The surface covered by the binder was a patchwork of loops, helices and a short stretch of strand, with leucines, prolines and aromatic rings set among polar and charged side chains. It belonged to an allophanate hydrolase C-terminal domain-containing protein from Actinomycetes, and the binder was a 115-residue nanobody.

Target sequence: MALMFFNGGAMRGEPLHHLLAGSPFVTTAKTAPKYRFYAVGDQCPALYPVSHGGASVTGEVYDVSLDALRDKVLPSEPHELELGVVELADGSSAFAMLLRRPYTSHVALRDITEIGDWRAFKASA

Starting nanobody: QLQLVESGGGLVQAGGSMRLSCAASRNITYFEVGWHRQAPGKQRELVAKIHNRYIHYADSVKGRFTISRDNTKNTVYLQMNSLKVEDTAVYYCAATNLYRRKTYWGQGTQVTVSS

A model of the two together, with the target as the first chain:
Amino acid sequence: MALMFFNGGAMRGEPLHHLLAGSPFVTTAKTAPKYRFYAVGDQCPALYPVSHGGASVTGEVYDVSLDALRDKVLPSEPHELELGVVELADGSSAFAMLLRRPYTSHVALRDITEIGDWRAFKASA
Amino acid sequence: QLQLVESGGGLVQAGGSMRLSCAASRNITYFEVGWHRQAPGKQRELVAKIHNRYIHYADSVKGRFTISRDNTKNTVYLQMNSLKVEDTAVYYCAATNLYRRKTYWGQGTQVTVSS
């Protein structure tokens, strides 16, 4: 079992929520203010850690089974992302999908850090 | 606007193989893409879908059908092996922009499996 922070399509009411395979909801949360937030191809959110100029990103924490992680969550992510660790606003850590460094200049990225919330980004578009 | 064009359908004897292609008019790398089928007098049903590396098959086709994609050609394939008369249907390609919740459909290709 692993605590994982989700900030996009796997959240409650979002199209990919079923991939969590009934993994328990733990809490709503925000990251520490240390991340840029992107939309990859306007379809998948991505976090990127920065030393300055970051913001908090809104999401949800789930207690994900390793089977669901291996067989459902990780395969559903675009190749631009990798599994990493984020700091939450309360100082705790969780797994999350992070943008891989070579893709920080990728043409498919839209910087949505000032919005900081996937549902808000979708509503604003 | 996204357009999808299916090809590869036709007549095949039971036990045979066939490969369907779905060519997209633009980049569908991040779309969820699936094959659906509709037999005469039946409702359209999901056959297989792929999103990034996640793949799902209907129980009736597991082990016989394989979905794959070539993102450099904006094309998704359905390899159909060990075909049965029950596989006879019009096969449709569908691509979904999950962010916009918008699904685009092709016009379909007929697959007919004779005994």
């Amino acid at each position: 079992m692993a605590l994982m922070f989700f900030n996009g399509g796997a959240m409650r009411g979002e199209p990919l929520h079923h991939l969590l395979a009934g993994s328990p909801f733990v809490t709503t949360a925000k990251t520490a203010p240390k991340y840029r937030f992107y939309a990859v191809g306007d379809q998948c959110p991505a976090l990127y850690p920065v030393s300055h100029g970051g913001a908090s990103v809104t999401g949800e924490v789930y207690d994900v089974s390793l089977d669901a992680l291996r067989d459902k969550v990780l395969p559903s992510e675009p190749h631009e992302l990798e599994l990493g660790v984020v700091e939450l606003a309360d100082g705790s850590s969780a797994f999350a999908m992070l943008l891989r460094r070579p893709y920080t200049s990728h043409v498919a990225l839209r910087d949505i850090t000032e919005i900081g919330d996937w549902r808000a980004f979708k509503a604003s578009a | 606007q996204l357009q999808l064009v299916e090809s590869g359908g036709g007549l095949v004897q039971a036990g045979g193989s066939m490969r369907l292609s779905c060519a997209a008019s633009r980049n569908i790398t991040y779309f969820e893409v699936g094959w659906h089928r509709q037999a005469p007098g039946k409702q359209r049903e999901l056959v297989a879908k792929i999103h990034n590396r996640y793949i799902h098959y209907a129980d009736s086709v597991k082990g016989r059908f394989t979905i794959s994609r070539d993102n450099t050609k904006n094309t998704v394939y359905l390899q159909m092996n060990s075909l049965k008369v029950e596989d006879t249907a019009v096969y449709y390609c569908a691509a979904t922009n999950l962010y916009r919740r918008k699904t685009y459909w092709g016009q379909g290709t007929q697959v007919t499996v004779s005994s």

All structures and outcomes here are unverified predictions from a structural model, not measurements. Residues are numbered sequentially along each chain, without an antibody scheme.

All three of the nanobody's binding loops met the target. CDR1 lay near the target's Gln43, CDR2 ran along its Pro75 and Ser76, and CDR3 reached from its Pro15 to its Lys122. Each mutant was made from, and compared with, the best design so far, called the incumbent.

The first mutant, N97M, replaced a CDR3 asparagine that only grazed the target's Gln43. It was predicted to associate about as readily as the starting design, which stayed the incumbent. Methionine rested against Gln43, while the binder's Tyr99 traded the target's Phe121 for Gly9 and Cys44, so gains and losses may have cancelled.

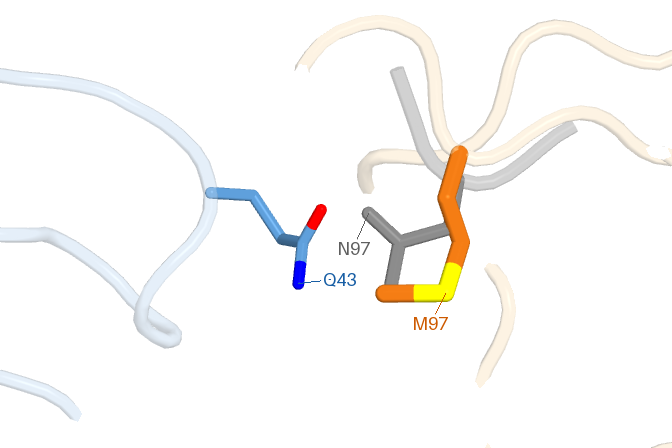
N97M beside the target's Gln43, with the old side chain gray, the new one orange and target residues blue. Only one of the repeated predictions is pictured each time, with dashes for its possible hydrogen bonds; the text counts only contacts that most of the models share.

F31W exchanged the CDR1 phenylalanine lying against the target's Gln43 for tryptophan. Tighter binding was computed, and this mutant became the incumbent. Tryptophan had the same partner, so the contacts did not explain the gain, though a broader ring might cover the glutamine better or steady the loop.

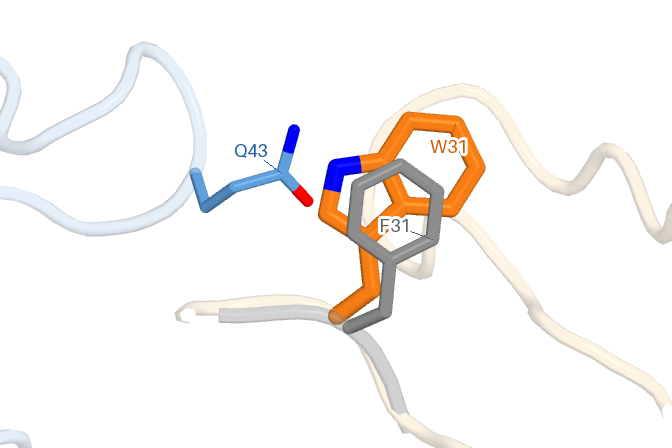
F31W next to the target's Gln43.

Y30N altered a CDR1 tyrosine that touched the target's Val40, Gly41, Gln43, Pro78, Glu80 and Ala108 and hydrogen-bonded to Glu80. For predicted binding, the change was severely detrimental. Asparagine merely brushed Gln43 and Pro78, probably being too short to span the patch. New hydrogen bonds from the binder's His51 to the target's Ser76 did not compensate.

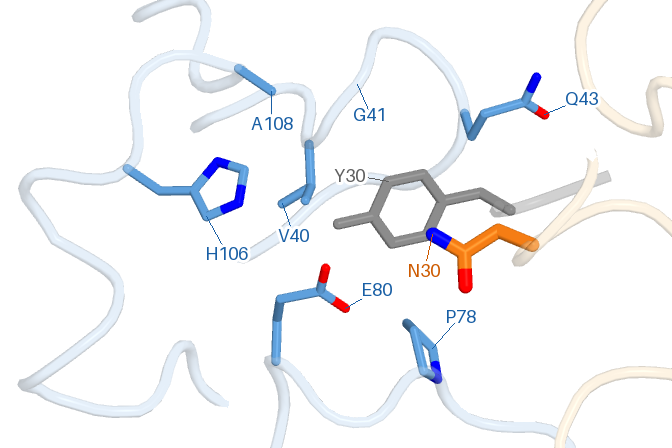
Y30N among the target's Val40, Gln43, Pro78 and Glu80.

Y99F removed the hydroxyl from a CDR3 tyrosine that, in the incumbent, lay against the target's Asp42 and Lys122. The mutant was predicted to associate more readily and was carried forward. Phenylalanine settled among the target's Gln43, Trp118, Phe121, Lys122 and Ala125. Burying a hydroxyl without a partner costs energy, so the plain ring likely suited this largely nonpolar niche better.

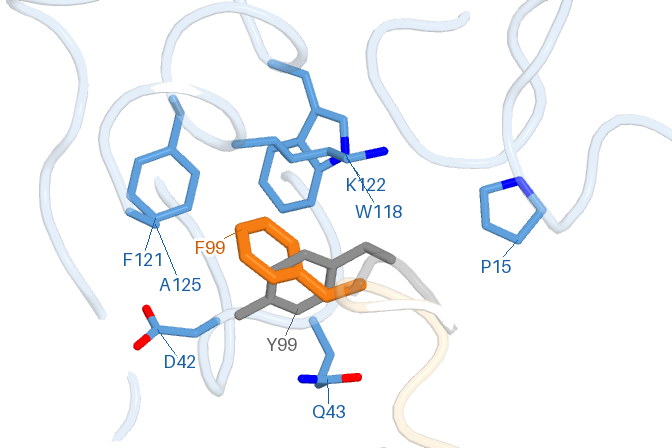
Y99F with the target's Asp42, Gln43, Trp118, Phe121 and Lys122.

R100K swapped one positive side chain for another in CDR3, where arginine just reached the target's Ala125. Computed binding was essentially unaltered, and the incumbent stood. Lysine found no lasting contact, suggesting a position on the fringe of the interface.

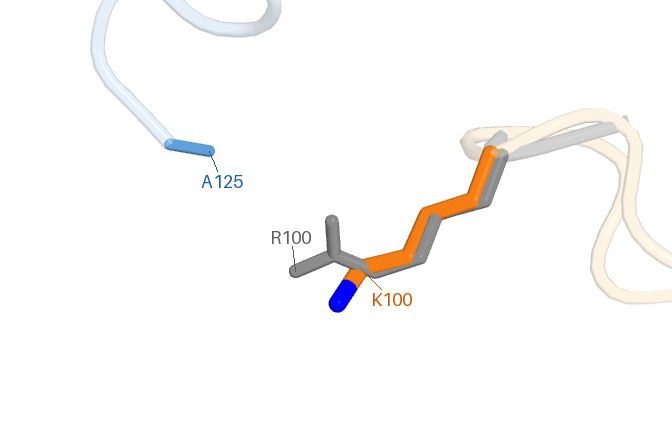
R100K near the target's Ala125.

F99H put histidine in place of the binder's phenylalanine amid the target's Gln43, Trp118, Phe121, Lys122 and Ala125. The model rated this detrimental to binding. Histidine kept Phe121 and Lys122 and made a backbone hydrogen bond to Gln43, but lost Trp118 and Ala125. A smaller, more polar ring presumably filled the niche less well.

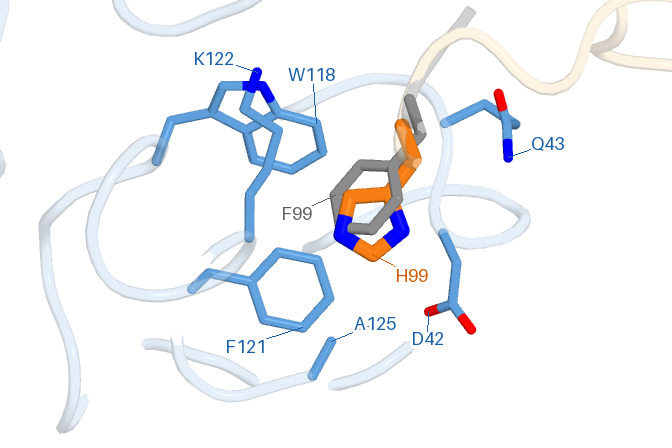
F99H with the target's Gln43, Trp118, Phe121, Lys122 and Ala125.

Y30V replaced the CDR1 tyrosine that stretched from the target's Val40, Gly41 and Gln43 to Pro78, here hydrogen-bonding to Glu80 and His106. The mutant was expected to associate far less readily than the incumbent. Valine held only Gln43 and Pro78, although nearby binder residues picked up the target's His106 and Val107. Hydrophobicity was apparently insufficient without tyrosine's reach and hydroxyl.

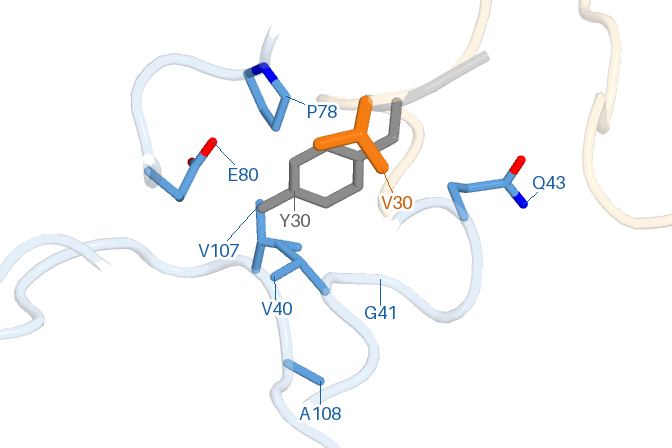
Y30V amid the target's Val40, Gly41, Gln43, Pro78 and Glu80.

N97T changed the CDR3 asparagine, which by now hydrogen-bonded to the target's Gln43. Much weaker binding was computed. Threonine kept that bond, so the contacts offered no explanation. Since unbranched methionine had been tolerated earlier, branching next to the backbone may have strained the loop.

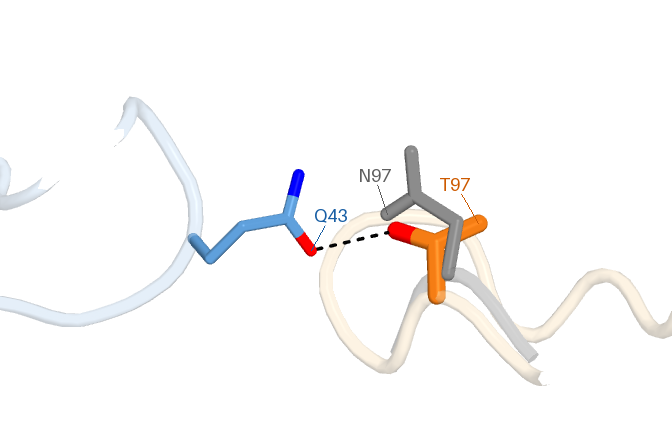
N97T beside the target's Gln43.

N52T/R101H altered two loops. In CDR2, Asn52 had bonded to the target's Ser76 backbone and lain along Ser76, Glu77 and Pro78; in CDR3, Arg101 had bonded to the target's Gly13 backbone and touched Pro15. The pair was detrimental to predicted binding. Threonine kept its bond but lost Pro78, while histidine met the target's Glu14 and Pro15 without bonding to Gly13. Either loss could have been responsible.

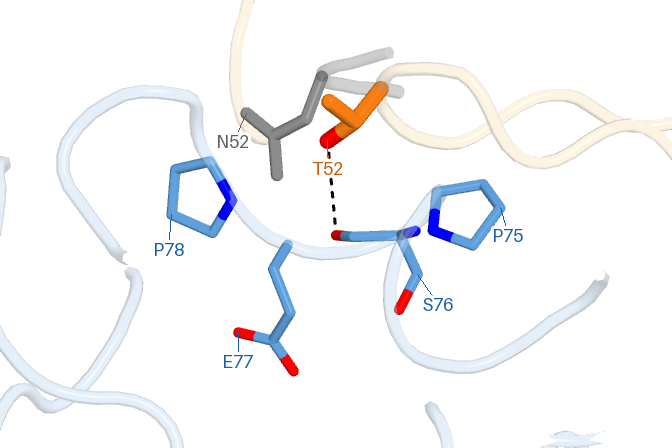
The N52T change along the target's Pro75, Ser76, Glu77 and Pro78.

N52P placed proline at the same CDR2 position, where asparagine had followed the target from Ser76 to Pro78. This mutant was predicted to associate far less readily. The model could not place it reliably on the target, leaving no contacts to interpret. Proline restricts the backbone and lacks an amide hydrogen, so it may have distorted the loop.

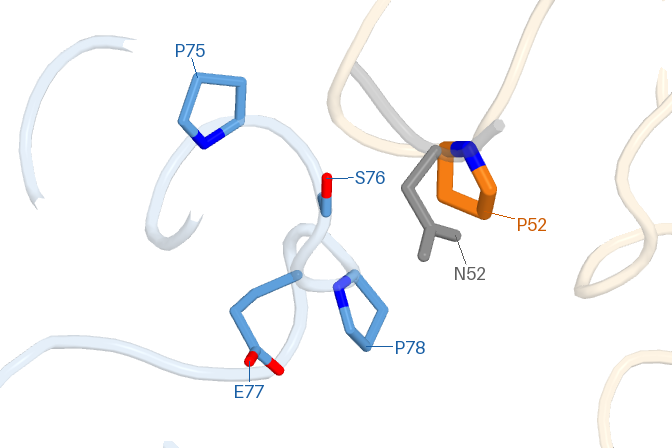
N52P laid onto the incumbent's pose, with the target's Pro75 to Pro78.

L98P/R100Y changed the binder's Leu98, which covered the target's Pro15 and Leu16, and its Arg100, which skimmed the target's Ala125. The computed result was much weaker binding. Proline retained only Leu16, tyrosine stayed marginal, and the binder's Trp31 and Asn97 both lost the target's Gln43. A loop reshaped by proline was a plausible cause, though neither change was tested alone.

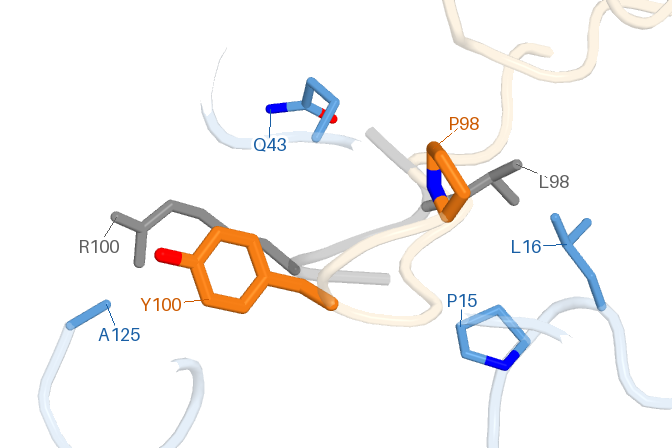
L98P/R100Y with the target's Pro15, Leu16, Gln43 and Ala125.

Y30N/R100M replaced both the CDR1 tyrosine bridging the target's Val40 and Glu80 and the CDR3 arginine near its Ala125. In the model, the combination was strongly detrimental. Asparagine scarcely reached the target's Gln43, methionine had no stable partner, and the binder's Trp31 and Asn52 shed contacts too. Y30N alone had already caused a large drop, so it probably accounted for this one.

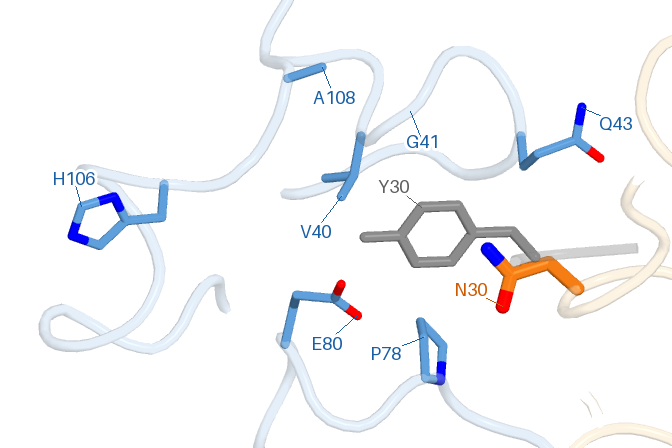
The Y30N change with the target's Val40, Gln43, Pro78, Glu80 and His106.

H51Q/R53G altered CDR2, where His51 touched the target's Leu16, and Arg53 lay on the target's Pro75 while bonding to the backbone of Leu74, Pro75 and Glu77. The mutant was predicted to associate far less readily. No trustworthy bound arrangement emerged. Glycine may have loosened the loop as well as removing arginine's side-chain bonds, but the effects of the two changes could not be separated.

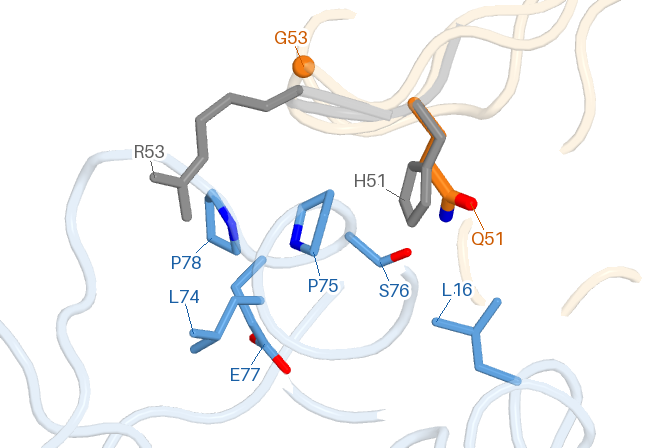
H51Q/R53G laid onto the incumbent's pose, with the target's Leu16 and Leu74 to Pro78.

Y54F took the hydroxyl off a CDR2 tyrosine that leaned on the target's Pro75 and shared a backbone-to-backbone hydrogen bond with it. Binding was computed to be about the same, and the incumbent remained. Phenylalanine preserved both interactions, implying that the hydroxyl contributed little.

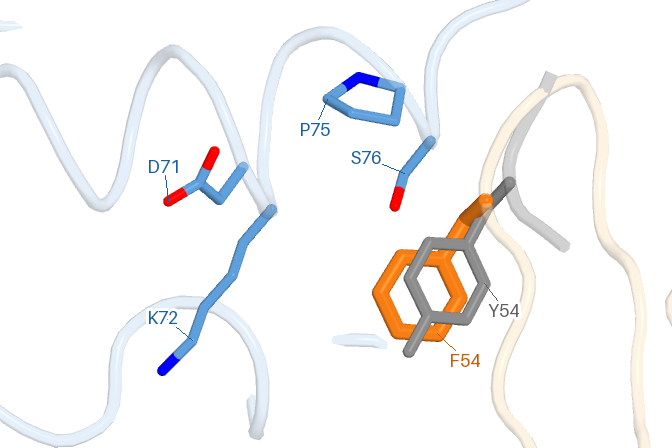
Y54F near the target's Asp71, Lys72, Pro75 and Ser76.

H51Y/Y54L changed the CDR2 histidine on the target's Leu16 together with the tyrosine on its Pro75. For predicted binding, the pair was beneficial, and it became the incumbent. The new tyrosine touched the target's Leu16 and Ser76, while leucine kept the backbone bond and fitted against Leu19, Pro75 and Ser76. The binder's Trp31 lost the target's Gln43. Broader packing by CDR2 likely helped, although neither change could be credited alone.

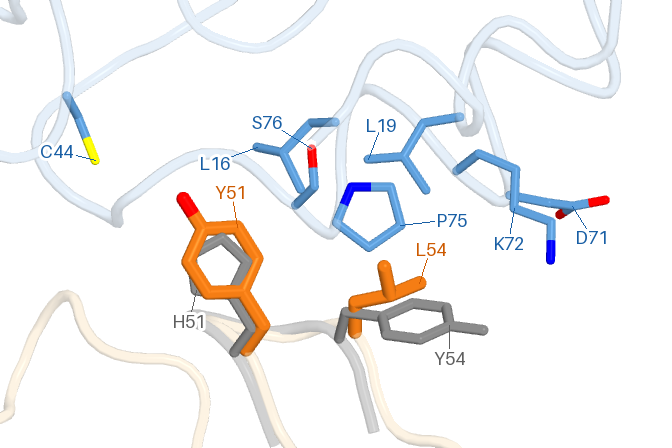
H51Y/Y54L with the target's Leu16, Leu19, Pro75 and Ser76.

N52Q lengthened the CDR2 asparagine that bonded to the target's Ser76 backbone and touched Ser76, Glu77 and Pro78. The mutant was expected to associate about as readily as the incumbent, which was retained. Glutamine kept the packing without the bond, and the binder's Asn97 lost its bond to the target's Gln43. Neither bond therefore seemed indispensable.

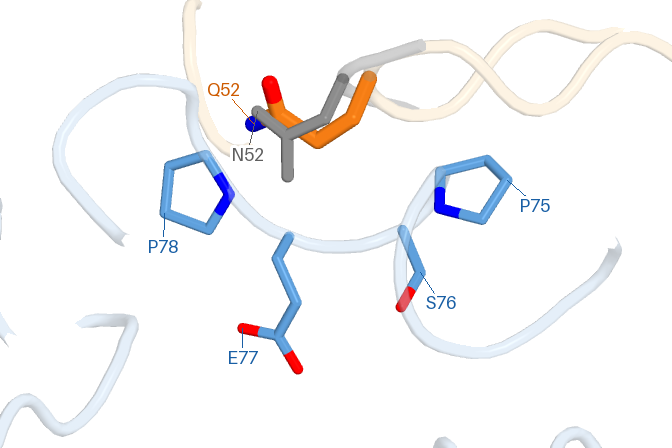
N52Q along the target's Ser76, Glu77 and Pro78.

F99Y restored the hydroxyl to the CDR3 ring seated among the target's Gln43, Trp118, Phe121, Lys122 and Ala125. Weaker binding was computed. Tyrosine lost Phe121 and Ala125, supporting the earlier inference that this niche preferred a wholly nonpolar ring.

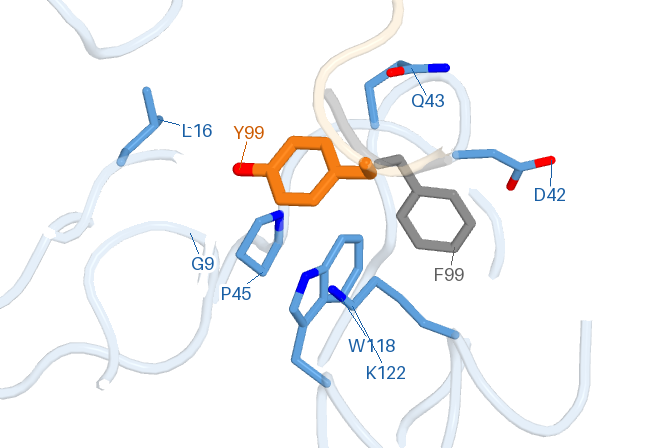
F99Y with the target's Asp42, Gln43, Trp118 and Lys122.

R101F replaced the CDR3 arginine that bonded to the target's Gly13 backbone, rested on its Pro15 and sat near the like charge of its Lys122. The change was predicted to be detrimental. Phenylalanine kept only Pro15, so arginine's hydrogen bond was probably worth more than any relief from charge repulsion.

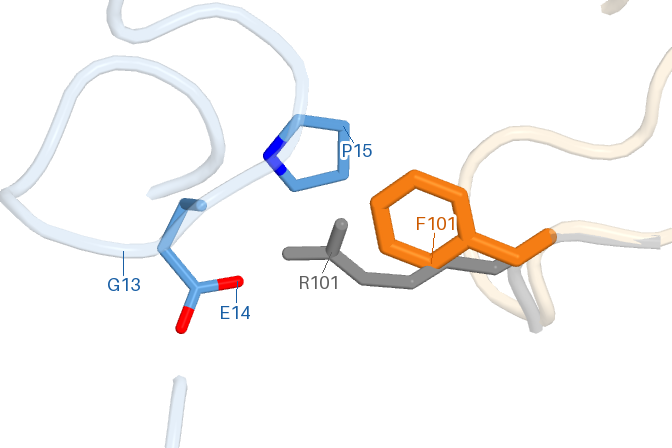
R101F beside the target's Gly13, Glu14 and Pro15.

The best design overall carried F31W/H51Y/Y54L/Y99F. It was predicted to bind far better than the start, with a confidently modelled interface.

Its sequence: QLQLVESGGGLVQAGGSMRLSCAASRNITYWEVGWHRQAPGKQRELVAKIYNRLIHYADSVKGRFTISRDNTKNTVYLQMNSLKVEDTAVYYCAATNLFRRKTYWGQGTQVTVSS

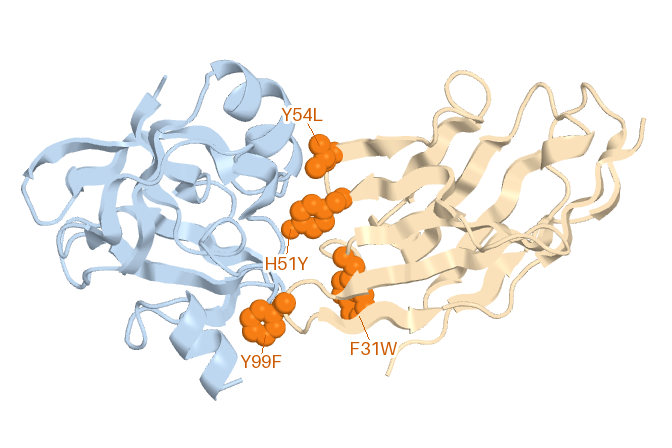
The whole final complex, with the target pale blue, the binder pale orange and the side chains of F31W/H51Y/Y54L/Y99F as orange spheres.

Against this target, the predictions favored two different aromatic anchors on the binder. Position 30 called for tyrosine, long enough to bridge the target's Val40 and Pro78 and bond to Glu80. Position 99 called for phenylalanine, a nonpolar ring against the target's Trp118 and Phe121. Around these, the model preferred tryptophan at 31, tyrosine at 51 paired with leucine at 54 over the target's Leu16 and Leu19, and arginine at 101 reaching the target's Gly13 backbone. Position 52 accepted either asparagine or glutamine. The binder's Arg53 and Leu98 seemed worth keeping, though each was changed only in a pair, whereas position 100 hardly engaged the target.

The predictions argued against short side chains at 30, polar rings at 99, threonine at 97, phenylalanine at 101 and proline at 52. Less certainly, they also disfavored glycine at 53 and proline at 98, both of which risked reshaping a loop that lay directly on the target.